Client: What is the target, and where is the site?

Consultant: It is an RNA polymerase sigma-70 region 2 domain-containing protein from a termite gut metagenome. The site lies on helices, with hydrophobic residues among polar and charged ones. All structures and outcomes here come from computation, not measurement.

Client: Here is the target: MNKPVEQNNIAKLIAEYQPRLKAFIRQRVSNKEDVEDILQDVFYQLIKAAENTLNPIEQVTAWLYKVTRNTTYQSWNNKT

And the starting nanobody: EVQLVESGGGLVQAGGSLRLSCVASGITSGMKDNAWYRQPPGNERDWVATIIKSITFYADSVKGRFTVSRDNAKNTLYLQMNSLEPEDTATYYCWDYIRDIWGQGTLVTVSS

Folding the sequences together gives this model.
Amino acid sequence: MNKPVEQNNIAKLIAEYQPRLKAFIRQRVSNKEDVEDILQDVFYQLIKAAENTLNPIEQVTAWLYKVTRNTTYQSWNNKT
Amino acid sequence: EVQLVESGGGLVQAGGSLRLSCVASGITSGMKDNAWYRQPPGNERDWVATIIKSITFYADSVKGRFTVSRDNAKNTLYLQMNSLEPEDTATYYCWDYIRDIWGQGTLVTVSS
């Protein structure tokens, strides 16, 4: 998806990417509640970024996976 | 097992108000992020509102009239609907999009 993310599309993006991102996190994190917390944090970041109409997300798929990877690492570091 | 149950629907006159509730049971970590959807008669299910942590977000058609909130102590999500219009007539659904669980819906009918 090459168009900037708009707030009107957030619900659609959540529905589209929820199972894909959850599967990505599940491959790296075994605890079910940790997977859910990471996914929640990713979508929170999506909403926060989408509120900034001056700096819209340009490539949403790449952005979502980057944020998901980084959030997963942060969760891992906080538990070790 | 996790279940979501909506309530508070009913018949209301245009300009009136209703508060919908969505109660979660079987959730050990509590209710987290949820959305409200609605399905008007003969139409597809439409997004209404989302709450993510402390951020609330609304469809343009309900912004300023509807308020989503959560009471974590009661595992309950609320939708306060004010200034109701006939076009708000629909079955309203609660969705836990992190767990991908839907409630069974509550019918709201707004008469002119």

How do they meet?

Consultant: Numbering runs sequentially along each chain, without an antibody scheme. The binder's CDR2 covers target Ile10, Phe43, Tyr44 and Ile47. CDR3 spans target Ile14 and Gln18 across to Glu36 and Leu39, while CDR1 meets target Asp37 and Gln40.

Client: What does the binder change p.Ile55Val do in CDR2?

Consultant: Computed binding stays level. Isoleucine rests against target Tyr44 and Ile47; the shorter valine keeps only Ile47, apparently at little cost. The starting design remains the incumbent, the best so far, on which each variant is built.

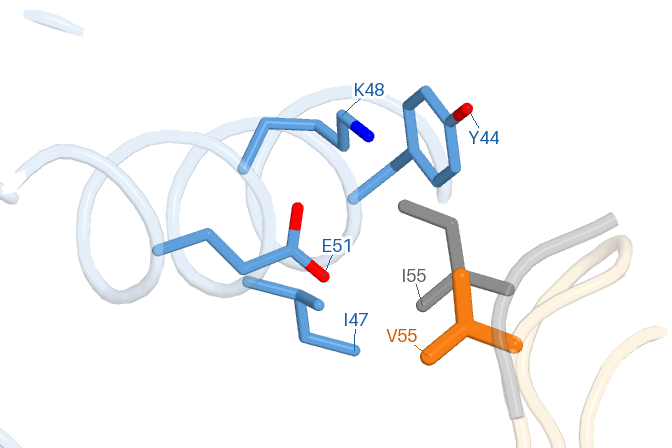
The change p.Ile55Val near target Tyr44 and Ile47, with the old side chain gray, the new orange and target residues blue. Each close-up shows one of several predicted models, with close polar atoms joined by dashes; some don't hold up in repeat predictions, and the text doesn't count them.

Client: And p.Ser29Gln in CDR1?

Consultant: There is no real shift in computed binding, so the incumbent stays. Serine only grazes target Glu33 and Glu36. Glutamine hydrogen-bonds to Glu33, but perhaps merely replaces bonds to water.

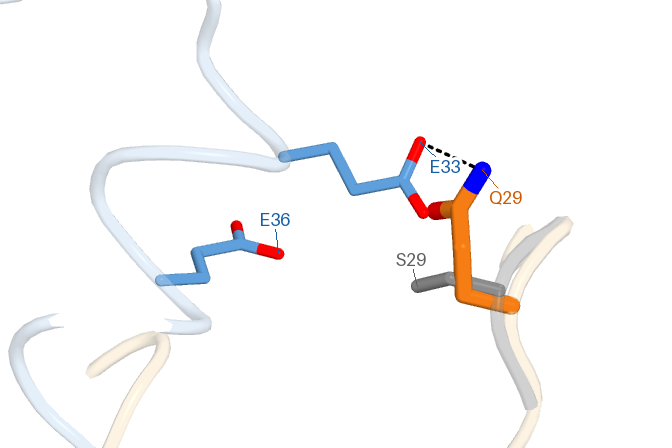
The change p.Ser29Gln beside target Glu33 and Glu36.

Client: What about p.Ile55Val with p.Phe57Leu, both in CDR2?

Consultant: Computed binding holds steady, and neither is kept. Leucine meets target Gln7, Ile10 and Ile47 as phenylalanine does, and valine here retains Tyr44 and Ile47. Smaller hydrophobic side chains seem sufficient.

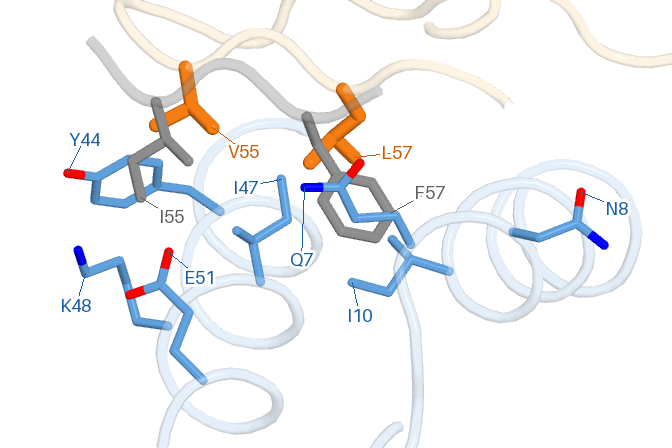
The changes p.Ile55Val and p.Phe57Leu near target Gln7, Ile10, Tyr44 and Ile47.

Client: And p.Ile55Val with p.Tyr97Phe in CDR3?

Consultant: Computed binding goes up, and this variant becomes the incumbent. Binder Val55 now makes only glancing contact. Either ring at 97 lies against target Ile14 and Phe43, with a backbone hydrogen bond to Gln18. Since valine alone is neutral, Phe97 probably supplies the gain, perhaps by removing a hydroxyl from hydrophobic surroundings.

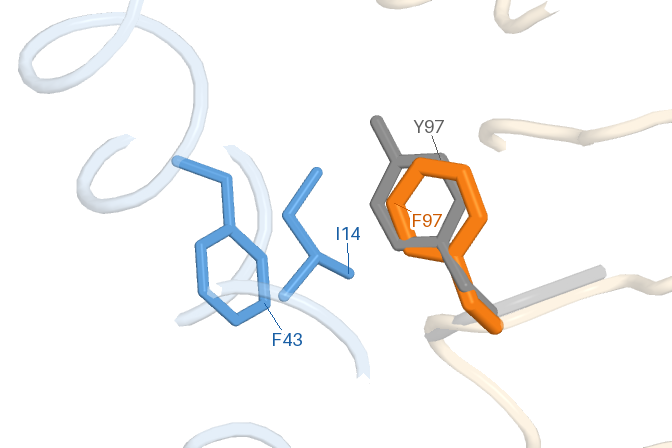
The change p.Tyr97Phe beside target Ile14 and Phe43.

Client: How does p.Val55Trp fare?

Consultant: It takes computed binding down, so valine stays. Where valine skims target Tyr44, Ile47 and Glu51, tryptophan leans on Tyr44 and Lys48. The salt bridge to target Glu36 also passes from binder Arg99 to Lys32, suggesting that the bulk shifts the fit.

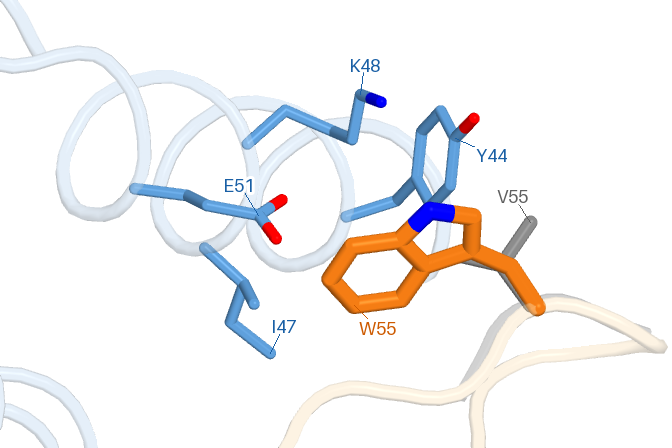
The change p.Val55Trp near target Tyr44 and Lys48, with the old binder laid onto the new pose.

Client: What about p.Tyr58Trp in CDR2 with p.Ile98Gly in CDR3?

Consultant: Computed binding drops sharply, and both are discarded. Either residue at 58 hardly reaches the target. Binder Ile98 nestles against target Glu36, Leu39, Gln40 and Phe43, its backbone bonding to Lys22. Glycine gives that up, the likely cause, though it is not isolated.

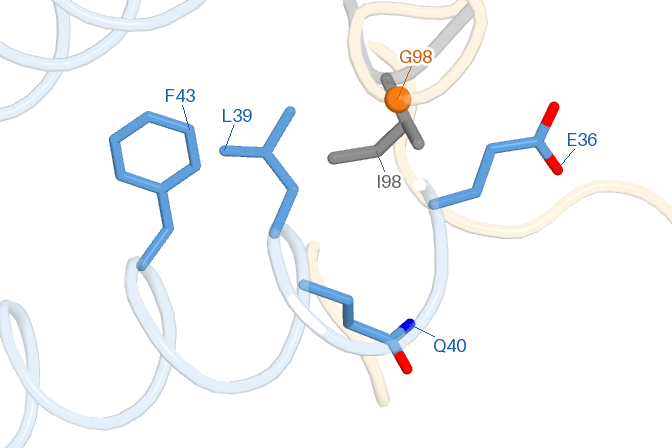
The change p.Ile98Gly among target Glu36, Leu39, Gln40 and Phe43.

Client: And p.Asp33Leu in CDR1?

Consultant: Computed binding goes down, so aspartate stays. It hydrogen-bonds to target Gln40, which leucine's side chain cannot do, and leucine finds no lasting contact instead.

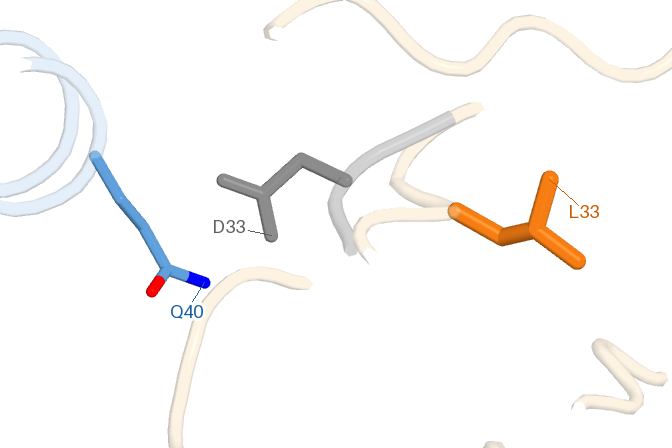
The change p.Asp33Leu beside target Gln40.

Client: What happens with p.Lys53His in CDR2 and p.Arg99Tyr in CDR3?

Consultant: Computed binding falls steeply, and the incumbent stands. Binder Lys53 lies along target Gln40 and Tyr44, and binder Arg99 forms a salt bridge with target Glu36. The variant cannot be placed reliably, so its contacts are unknown. Losing two positive charges near an acidic helix may be responsible.

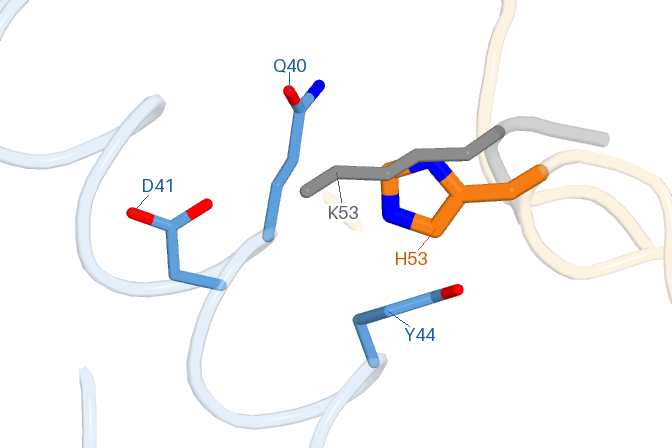
The change p.Lys53His near target Gln40, Asp41 and Tyr44.

Client: And p.Lys53Arg with p.Ala59Pro, both in CDR2?

Consultant: The pair sends computed binding up and joins the incumbent. Arginine keeps target Tyr44 and adds a salt bridge to Asp41, while position 59 goes from marginal contact to nothing steady. Binder Lys32 takes over target Glu36 from binder Arg99, and binder Asp33 lets go of target Gln40. The Asp41 bridge plausibly helps, but proline could contribute by stiffening the backbone.

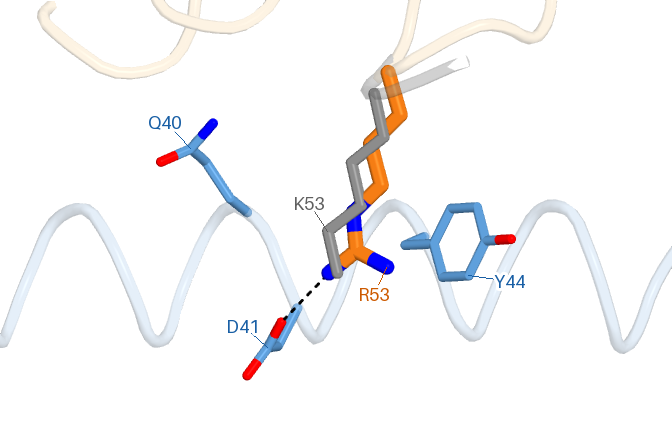
The change p.Lys53Arg near target Gln40, Asp41 and Tyr44.

Client: What does p.Arg53Phe do?

Consultant: Computed binding goes down, and arginine is retained. Phenylalanine touches target Gln40 and Tyr44 but cannot pair with Asp41, which suggests that charge matters here.

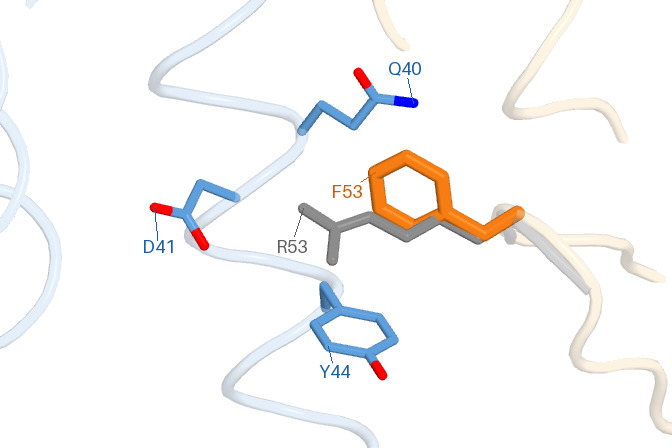
The change p.Arg53Phe beside target Gln40, Asp41 and Tyr44.

Client: How about p.Phe57Glu with p.Asp100Ile in CDR3?

Consultant: Computed binding plunges, and neither is adopted. Binder Phe57 covers target Ile10 and Ile47, and binder Asp100 meets target Gln18; the variant has no dependable placement. A charge against two isoleucines is probably costly, though the changes cannot be separated.

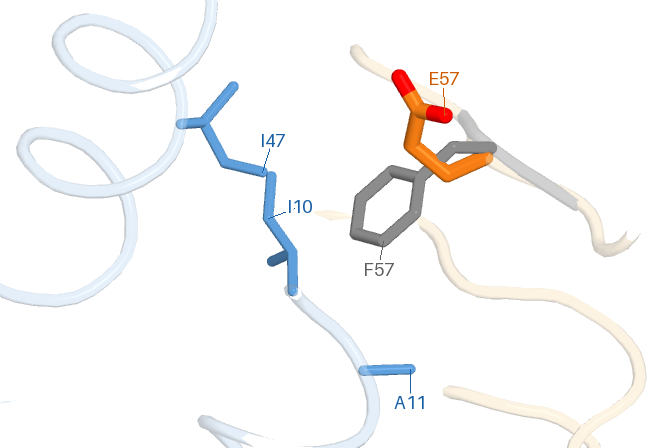
The change p.Phe57Glu near target Ile10 and Ile47, with the variant laid onto the earlier design's pose.

Client: And p.Arg53Phe with p.Phe97Tyr?

Consultant: Computed binding goes far down, leaving the incumbent in place. The variant's position is too uncertain to read contacts. It lacks the arginine that pairs with target Asp41 and restores a hydroxyl to the ring that meets Ile14 and Phe43. The fall exceeds that of p.Arg53Phe alone, implicating tyrosine too.

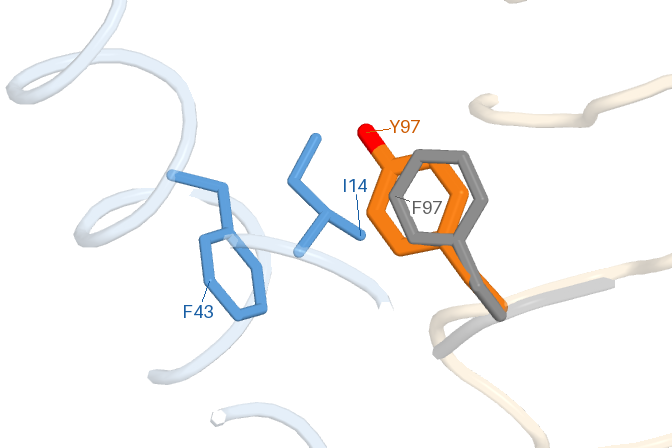
The change p.Phe97Tyr beside target Ile14 and Phe43.

Client: What about p.Ser29Tyr with p.Arg99Lys?

Consultant: This variant brings computed binding down and is set aside. Neither residue at 29 holds a contact. Arginine at 99 only brushes target Lys22 and Glu36, whereas lysine bridges to Glu36. Binder Lys32 loses that same partner, so the lysines may compete.

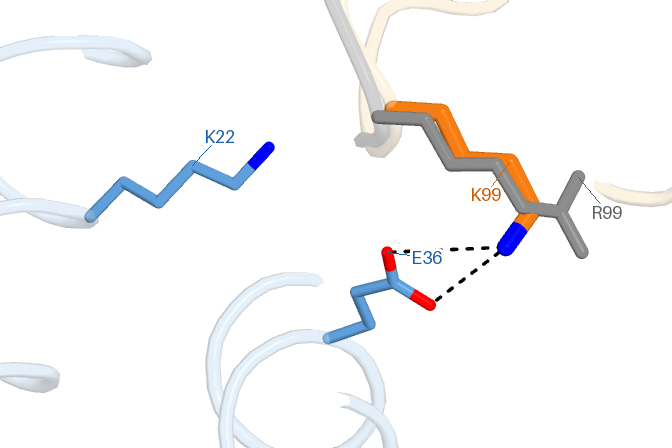
The change p.Arg99Lys near target Lys22 and Glu36.

Client: And p.Phe57Leu by itself?

Consultant: Computed binding goes up, giving a new incumbent. Leucine keeps target Ile10 and Ile47 and adds Gln7. Binder Ile52 also gains target Phe43, and binder Asp33 regains target Gln40. Leucine is neutral in the earlier pairing with valine, so its benefit seems to depend on the other changes now present.

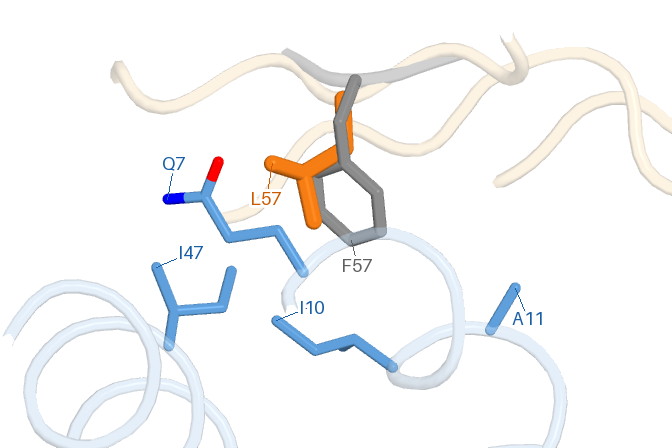
The change p.Phe57Leu among target Gln7, Ile10 and Ile47.

Client: What does p.Ile52Leu do in CDR2?

Consultant: It moves computed binding down, so isoleucine stays. Both touch target Phe43, Tyr44 and Ile47, and the contacts do not explain the loss. Isoleucine's branching may simply fit better.

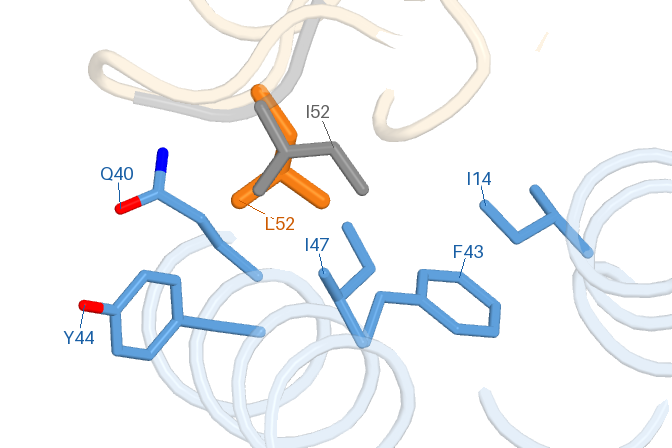
The change p.Ile52Leu against target Phe43, Tyr44 and Ile47.

Client: And p.Ile52Leu with p.Phe97Gln?

Consultant: Computed binding goes down heavily, and neither is kept. Position 52 retains its partners. Glutamine keeps target Ile14 and the backbone bond to Gln18 but loses Phe43. The drop exceeds that of leucine alone, suggesting that the nonpolar ring matters.

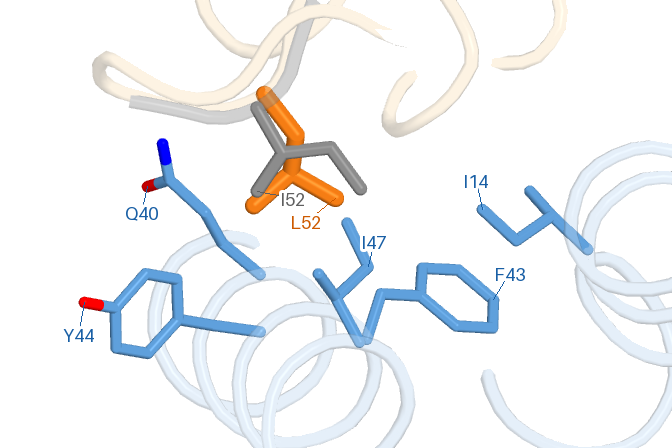
The change p.Ile52Leu near target Ile14, Phe43, Tyr44 and Ile47.

Client: What about p.Arg53Val with p.Phe97Tyr?

Consultant: There is a large fall in computed binding, and the incumbent holds. Valine keeps target Tyr44 but forfeits the Asp41 bridge; tyrosine keeps target Ile14 and Gln18 but loses Phe43. Both losses may contribute.

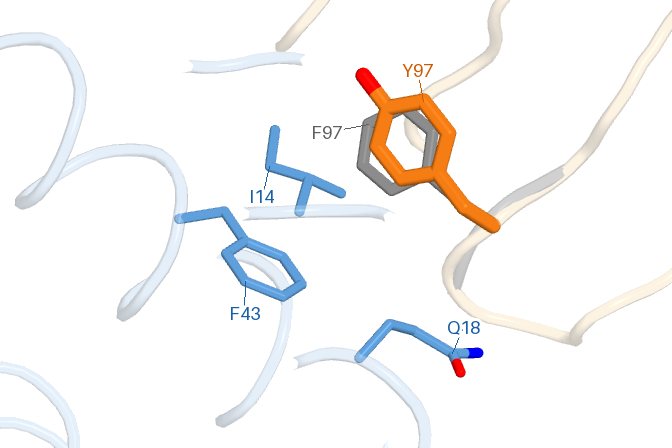
The change p.Phe97Tyr near target Ile14, Gln18 and Phe43.

Client: Which design comes out best?

Consultant: The one carrying p.Lys53Arg, p.Ile55Val, p.Phe57Leu, p.Ala59Pro and p.Tyr97Phe. Its computed binding is far above the start's, and its interface is confidently predicted.

Its sequence is: EVQLVESGGGLVQAGGSLRLSCVASGITSGMKDNAWYRQPPGNERDWVATIIRSVTLYPDSVKGRFTVSRDNAKNTLYLQMNSLEPEDTATYYCWDFIRDIWGQGTLVTVSS

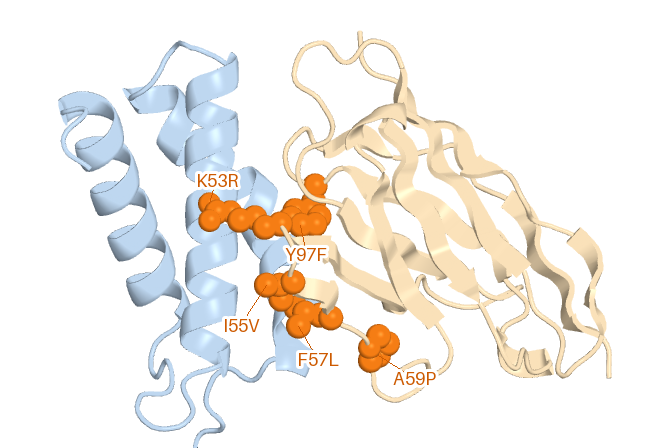
The final complex, target pale blue and binder pale orange, with side chains that differ from the start as orange spheres.

Client: So what does this target want from a binder?

Consultant: The predictions favor a closely fitted hydrophobic core: binder Ile52 against target Phe43, Tyr44 and Ile47; binder Leu57 against target Ile10 and Ile47; binder Phe97 against target Ile14 and Phe43; and binder Ile98 against target Leu39 and Phe43. CDR3 backbone bonds to target Gln18 and Lys22 accompany it.

Around that core they favor complementary polar residues: binder Arg53 for target Asp41, binder Lys32 for target Glu33 and Glu36, and binder Asp33 beside target Gln40.

In the binder, they disfavor tryptophan at 55, leucine at 33 or 52, phenylalanine at 53 and polar groups at 97. Glycine at 98 and glutamate at 57 also look risky, though that evidence comes only from paired changes.